Our target was a ChrR cupin-like domain protein from Gammaproteobacteria, possibly one domain of a longer chain: MIIPFMKENIKWSKTPFSGVEFCWLSEKTENGRTAILKFDDHAELPLHNHPGWEQIYVLEGRLQINSEIYKTNDFALIEGKTDHSILALEPSKYITISQIEGVNIIE

The starting design was an 86-residue minibinder: MLLLLFNAENMTEEEKEALRKFLVKSAEIVEKLERKAKKIREKLEKSKNHSKKYEKKLKAVKEVEKELRRVRNYIYSIFFNVFNIN

Folding the sequences together gives this model.
Amino acid sequence: MIIPFMKENIKWSKTPFSGVEFCWLSEKTENGRTAILKFDDHAELPLHNHPGWEQIYVLEGRLQINSEIYKTNDFALIEGKTDHSILALEPSKYITISQIEGVNIIE
Amino acid sequence: MLLLLFNAENMTEEEKEALRKFLVKSAEIVEKLERKAKKIREKLEKSKNHSKKYEKKLKAVKEVEKELRRVRNYIYSIFFNVFNIN
């Protein structure tokens, strides 16, 4: 069974993080859930961690994740309980696949 | 707002959407208040007058900034835990 999501169906939802919007591409499964995120220039997610892993694939732009810069087609696996923050150095988009667990804000 | 009582598994999609909108609006208000408090603090810090009244005002505005940051972090915490956007 194939569950499609076509790009024309993307509906951007605002978040409390100024300049950060998202859209779910899949439902929650035992293998995680997939979202696409859009960051305005210099928008950010604060330092946080979560028990589950997260996989990030950069679709466009430039994102600083901790001390490294990720560009179009770069990838990061963030293992569970790893502190991370995300800062867009220019307008950016990425796909994330995350094991859905709780989240801890650091600070 | 009671973070310990939130259970995302029991929320309908309509309730989650209403919560998302409320958190977005609340964050905007808190950010506006933080900017105002920062401007007041910066004016006080540029002053060369260090009277006891002045120092008390500076301490008070720093405490307001700290409390606004706590509220903002609570908003972020609720959003992260209900929606699991990372």

The site combined target strands bearing Phe22, Trp24 and Leu45 with loops bearing Ser13 to Phe17, His48, His50 and Ile100 to Glu107. The binder, where all swaps were made, met it with two helices and a tail loop. All structures and effects here came from computer predictions, and none was measured.

## Mutant 1: position 80

We began with Phe80 to Ile, and predicted affinity fell. From the second helix, the ring had reached the target's Phe17, His48, Val103 and Ile105. Isoleucine kept only the first two, so losing the other hydrophobic contacts was the likely cost.

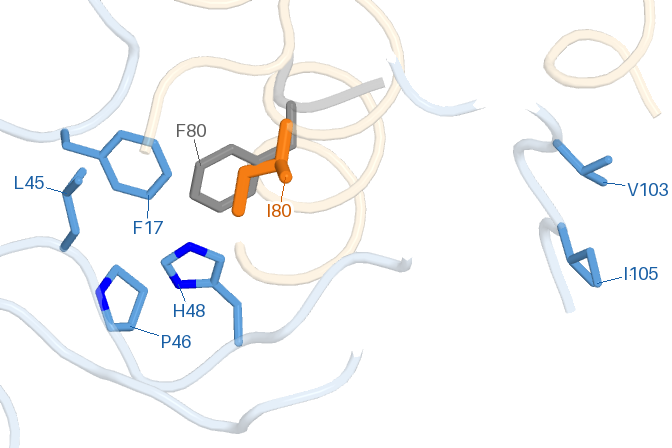
Phe80 to Ile, old side chain gray and new orange, with target residues including Phe17, His48, Val103 and Ile105 in blue. Only one of the repeated predictions is pictured each time, with dashes for its possible hydrogen bonds; a bond that most other predictions lack is treated as absent in the text.

## Mutant 2: position 79

Next door, Phe79 to Leu ranked far lower than the start. Phenylalanine had lain against the target's Thr15, Pro16, Phe17 and Phe22, whereas the mutant could not be placed with confidence. A greasy side chain alone was apparently not enough.

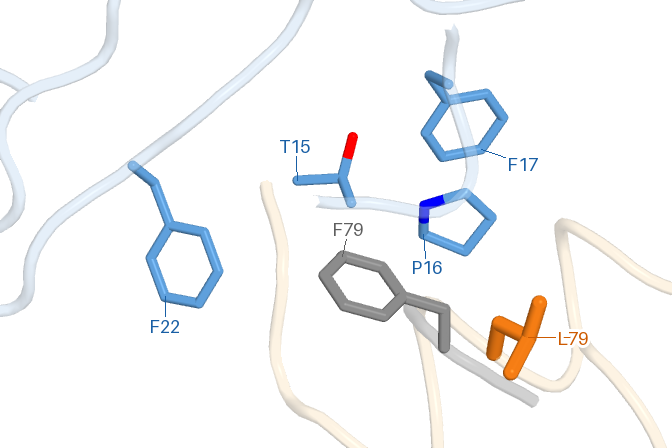
Phe79 to Leu beside the target's Thr15, Pro16, Phe17 and Phe22.

## Mutant 3: positions 26, 80 and 86

With Ser26 to Ala, Phe80 to Leu and Asn86 to Ile together, predicted affinity rose, and this became the best design so far. Position 26 had no lasting target contact in either form. Leu80 gave up the target's His48 but, unlike isoleucine, held Val103 and Ile105 along with Phe17.

At the tail's tip, Asn86 had touched the target's His50 and Glu54 and hydrogen-bonded to Tyr94 and Ser98. Ile86 settled against Leu45 and His48 instead. Binder Arg69 also lost its salt bridge to target Glu107. Nonpolar packing may have outweighed the lost polar bonds, but no single swap could take the credit.

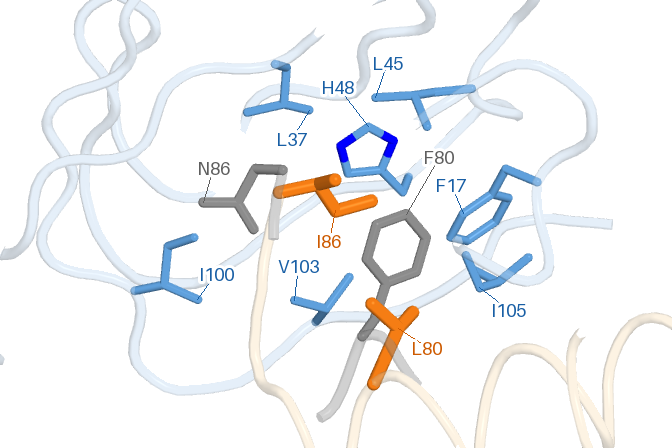
Asn86 to Ile and Phe80 to Leu among the target's Phe17, Leu45, His48, Val103 and Ile105.

## Mutant 4: positions 20, 27 and 75

Arg20 to Gln, Ala27 to Gly and Ile75 to Asn ranked far below that new best. Gln20 still hydrogen-bonded to the backbone of target Lys14 but left Ser13. Positions 27 and 75, one on each helix, both let go of target Pro16. Uncovering that proline probably hurt, and glycine may also have loosened the first helix.

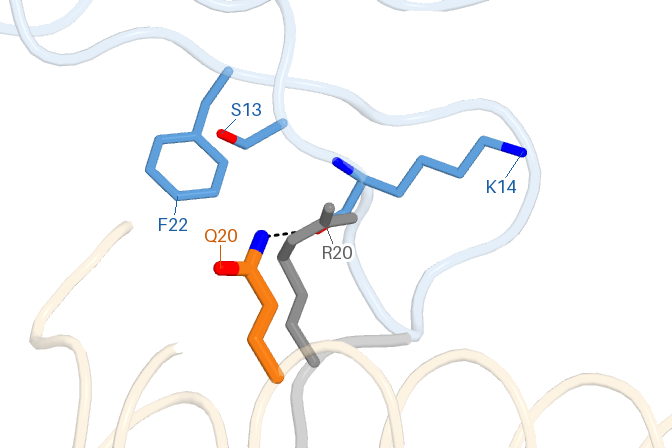
Arg20 to Gln near the target's Ser13, Lys14 and Phe22.

## Mutant 5: positions 20, 79 and 83

Predicted affinity fell steeply for Arg20 to Lys, Phe79 to Tyr and Phe83 to Arg. The original residues had met the target at Ser13 and Lys14, at Thr15 to Phe17, and faintly at Phe22 and Trp24, respectively. No reliable binding arrangement emerged, so the contacts could not apportion the loss.

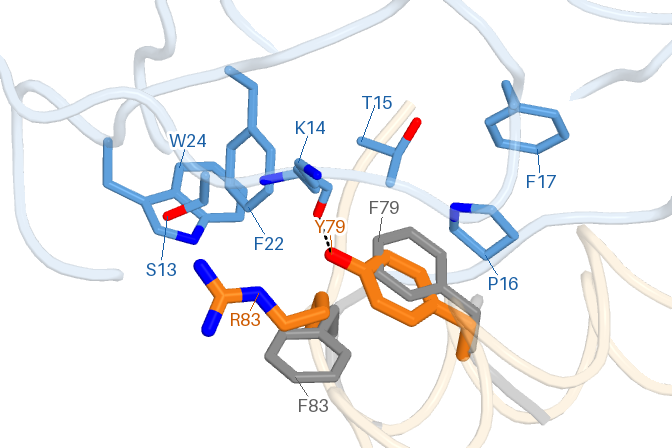
Phe79 to Tyr and Phe83 to Arg with the target's Thr15 to Phe17, Phe22 and Trp24.

## Mutant 6: position 24

Val24 to Ile, in the first helix, ranked lower. It kept the target's Lys14 and Thr15 and added Pro16, while binder Asn73 came to rest on target Ile105. These added contacts did not explain the drop, though the extra methyl may have crowded the loop.

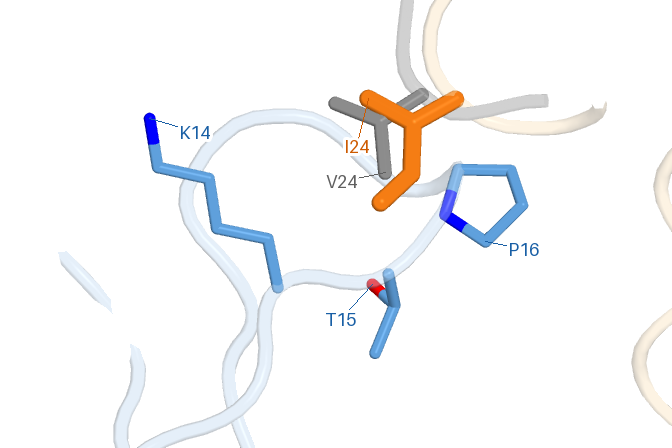
Val24 to Ile against the target's Lys14, Thr15 and Pro16.

## Mutant 7: position 83

In the tail, Phe83 to Glu lowered predicted affinity. Where the ring had grazed the target's Phe22 and Trp24, glutamate lay against the first and hydrogen-bonded to the second. However, binder Arg20 lost its bond to target Lys14. That loss, or the cost of placing a charge beside aromatic rings, may have outweighed the new bond.

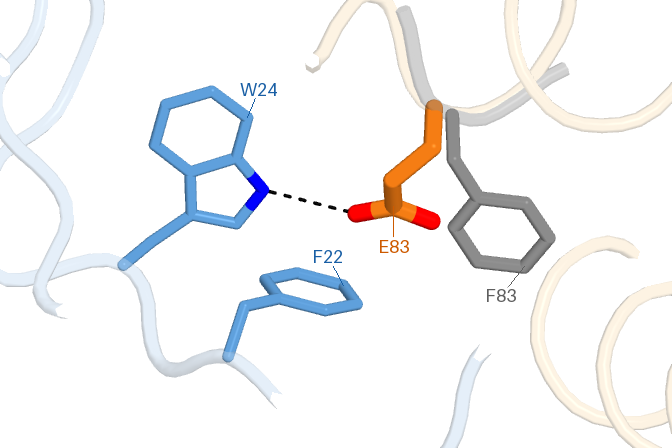
Phe83 to Glu beside the target's Phe22 and Trp24.

## Mutant 8: position 84

Asn84 to Tyr left the ranking essentially unchanged. Asparagine had only brushed the target's Trp24, Ile100, Gly102 and Val103, and tyrosine was just as loose, with Glu101 replacing Val103. The ring seemed to find nowhere to settle.

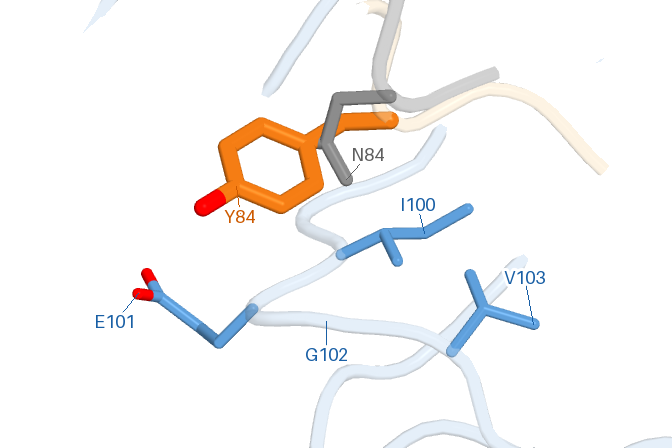
Asn84 to Tyr near the target's Ile100 to Val103.

## Mutant 9: position 85

Predicted affinity held steady with Ile85 to Val. Both branched side chains rested on the target's Phe22 and Trp24, suggesting that this aromatic patch had little need of isoleucine's extra carbon.

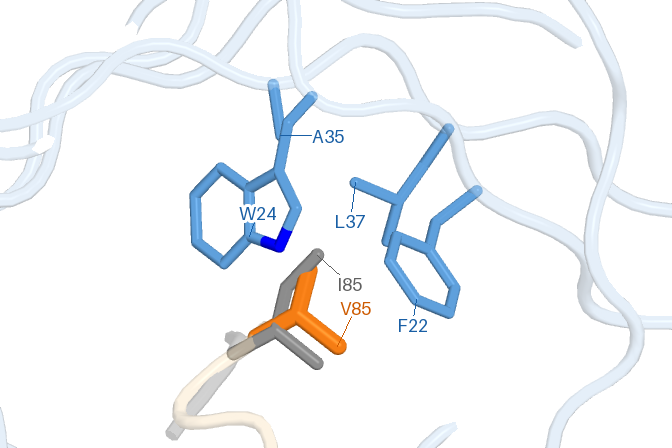
Ile85 to Val with the target's Phe22, Trp24, Ala35 and Leu37.

## Mutant 10: position 23

Leu23 to Asp ranked much lower, and the complex could no longer be modelled confidently. Leucine had only skimmed target Pro16, too light a contact to explain so much. Perhaps it supported the binder's own packing, which a charged residue with poor helix propensity would disturb.

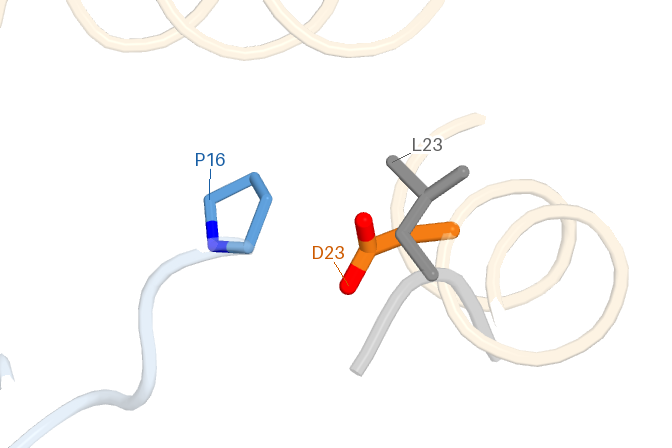
Leu23 to Asp near the target's Pro16.

## Mutant 11: positions 69, 75 and 76

Along the second helix, Arg69 to Asn, Ile75 to Val and Tyr76 to Leu brought predicted affinity down. Position 69 had no stable contact before or after, and Val75 stayed on target Pro16. Leu76 kept the target's Pro16 and Phe17 but exchanged Pro46 for Ile105, while binder Ile86 slipped off target His48. Smaller side chains may have filled the site less well.

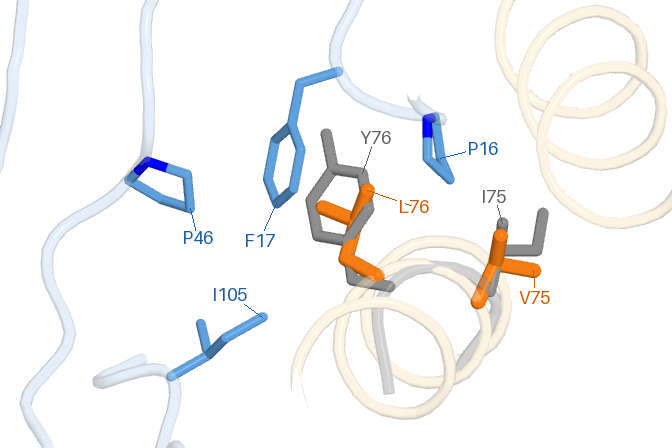
Tyr76 to Leu and Ile75 to Val with the target's Pro16, Phe17, Pro46 and Ile105.

## Mutant 12: position 79

For Phe79 to Asn, predicted affinity fell sharply. The ring had covered the target's Thr15, Pro16 and Phe17, and the small polar replacement gave no dependable placement. As with leucine, the missing aromatic surface was a plausible cause.

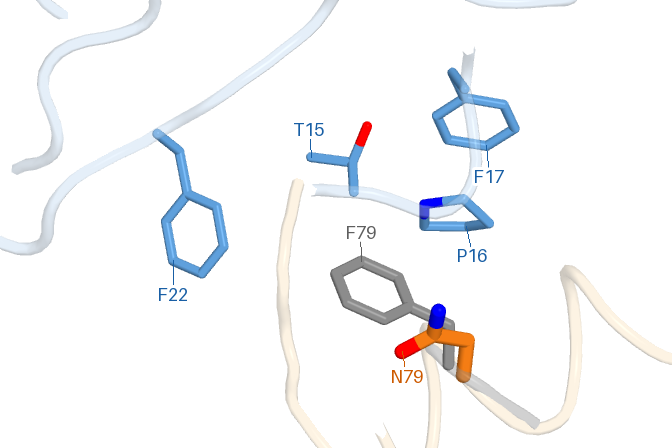
Phe79 to Asn facing the target's Thr15, Pro16, Phe17 and Phe22.

## Mutant 13: position 73

Asn73 to Arg ranked about level with the best design so far. Asparagine had hardly reached the target's Ile105 and Glu107, whereas arginine hydrogen-bonded to the Ile105 backbone and formed a salt bridge with Glu107. Such bonds compete with water, which may be why they earned nothing.

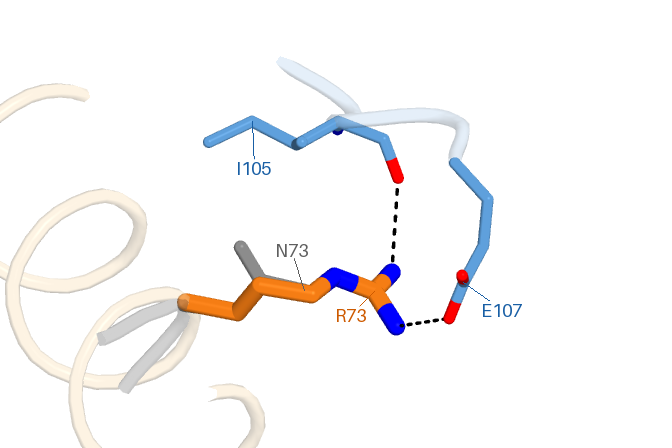
Asn73 to Arg beside the target's Ile105 and Glu107.

## Mutant 14: position 79

On its own, Phe79 to Tyr ranked lower, though less drastically than the leucine and asparagine mutants. It retained the target's Thr15, Pro16 and Phe17. The ring therefore seemed to preserve the arrangement, while the hydroxyl perhaps fitted poorly or was costly to bury.

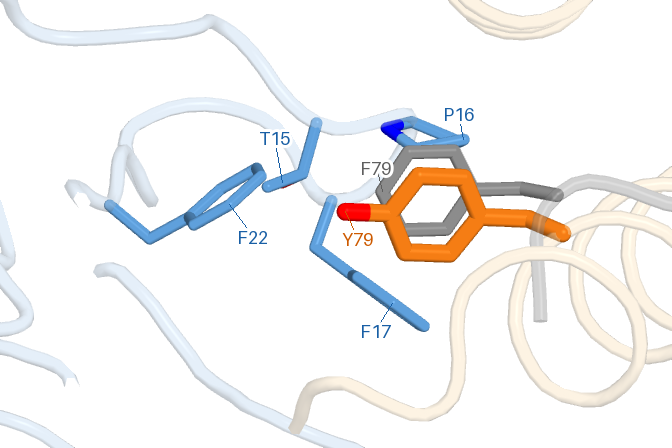
Phe79 to Tyr against the target's Thr15, Pro16, Phe17 and Phe22.

## Mutant 15: positions 20, 23 and 75

A large fall in predicted affinity followed Arg20 to Leu, Leu23 to His and Ile75 to Val. Leu20 lay against the target's Ser13 and Lys14, but its side chain could not make arginine's hydrogen bond. His23 remained marginal at target Pro16, and this time Val75 lost that proline. The grip on this loop seemed weakened, with no one swap isolated.

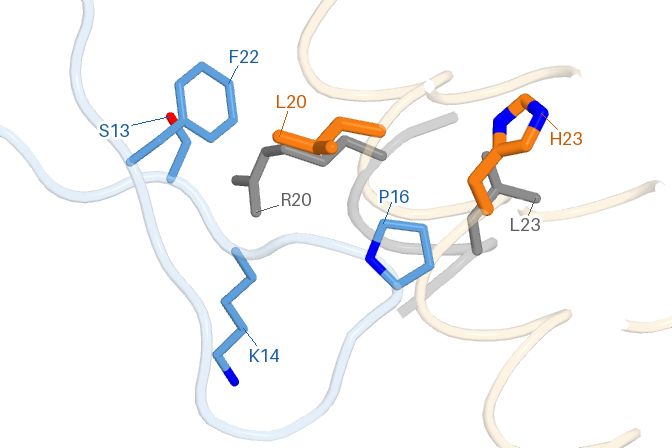
Arg20 to Leu and Leu23 to His with the target's Ser13, Lys14, Pro16 and Phe22.

## Mutant 16: positions 24, 84 and 86

Val24 to Ile, Asn84 to Pro and Ile86 to Asn barely moved the ranking. Ile24 again added target Pro16, and Pro84 sat firmly on the target's Trp24 and Ile100. Asn86 left target Leu45 but stayed on His48, now with a hydrogen bond. Binder Asn73 gained target Ile105 as binder Leu80 lost it. Since Ile24 alone had ranked lower, the tail swaps may have offset it.

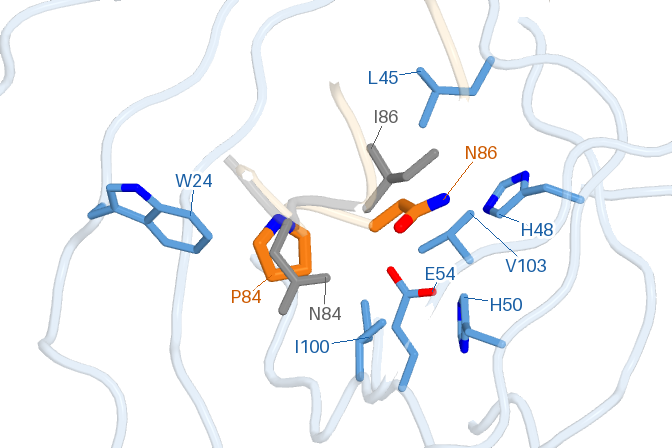
Ile86 to Asn and Asn84 to Pro among the target's Trp24, Leu45, His48 and Ile100.

## Mutant 17: position 84

Asn84 to His made no real difference to predicted affinity. Histidine traded asparagine's glancing contacts for one with target Glu101, and binder Asn73 met target Ile105. Like tyrosine, it did not settle on the hydrophobic Trp24 and Ile100 of the target.

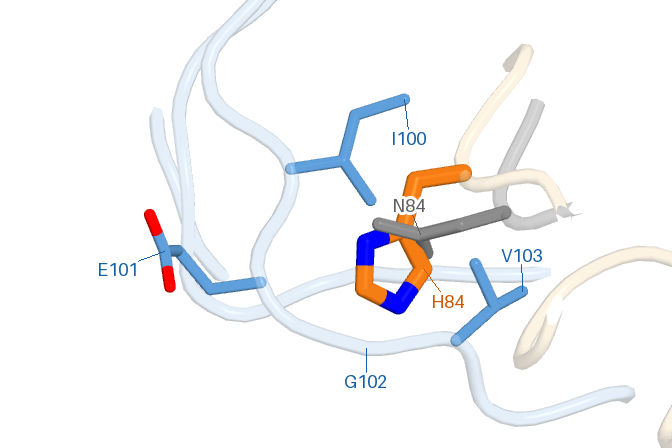
Asn84 to His near the target's Ile100 to Val103.

## Mutant 18: position 84

Asn84 to Pro alone ranked higher and became the best design so far. Proline turned faint contacts with the target's Trp24 and Ile100 into firm ones. Binder Phe83 also closed onto target Phe22, and binder Asn73 onto target Ile105. The compact nonpolar ring probably suited this patch, and its restricted backbone may have steadied the tail.

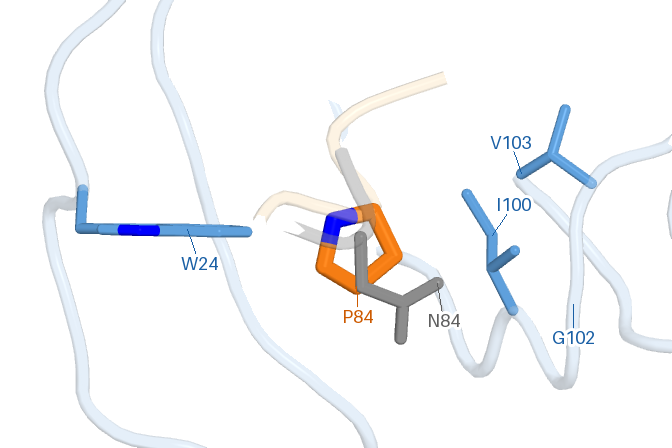
Asn84 to Pro with the target's Trp24, Ile100, Gly102 and Val103.

## Mutant 19: position 86

Predicted affinity was little changed by Ile86 to Met, so isoleucine stayed. In the proline design, Ile86 touched the target's Phe17, Leu45 and His48, and its backbone hydrogen-bonded to His48 and His50. Methionine kept the packing without those bonds, while binder Arg20 gained target Phe22. Either hydrophobic side chain seemed adequate.

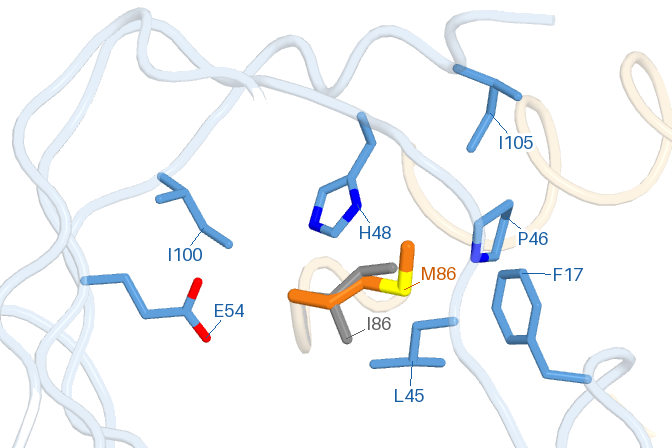
Ile86 to Met among the target's Phe17, Leu45, Pro46 and His48.

## The resulting design and its target

The best design overall was mutant 18, carrying Ser26 to Ala, Phe80 to Leu, Asn84 to Pro and Asn86 to Ile. It ranked far higher than the start, with a confidently predicted interface.

Its sequence was: MLLLLFNAENMTEEEKEALRKFLVKAAEIVEKLERKAKKIREKLEKSKNHSKKYEKKLKAVKEVEKELRRVRNYIYSIFLNVFPII

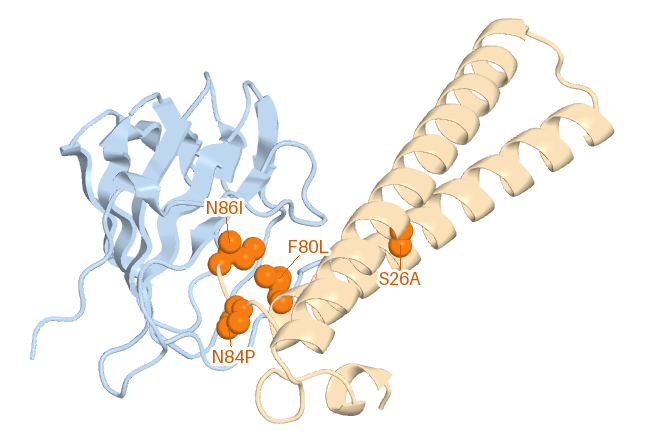
The whole final complex, target pale blue and binder pale orange, with side chains that differ from the start as orange spheres.

So what did this target want? The predictions favored a close, mostly nonpolar grip on its Ser13 to Phe17 loop. On the binder, that meant phenylalanine at 79, valine at 24 and leucine at 23. Arg20, Ala27, Ile75 and Tyr76 also looked worth keeping, though they were only changed in groups. Position 80 seemed to need a hydrophobic side chain reaching the target's Val103 and Ile105.

In the tail, the predictions favored Phe83, Pro84 and isoleucine or valine at 85 over the target's Phe22, Trp24 and Ile100, with isoleucine or methionine at 86 by its Leu45 and His48. They argued against replacing Phe79, putting isoleucine at 24 or 80, and placing acidic residues at 23 or 83. An added salt bridge to the target's Glu107 brought no predicted gain.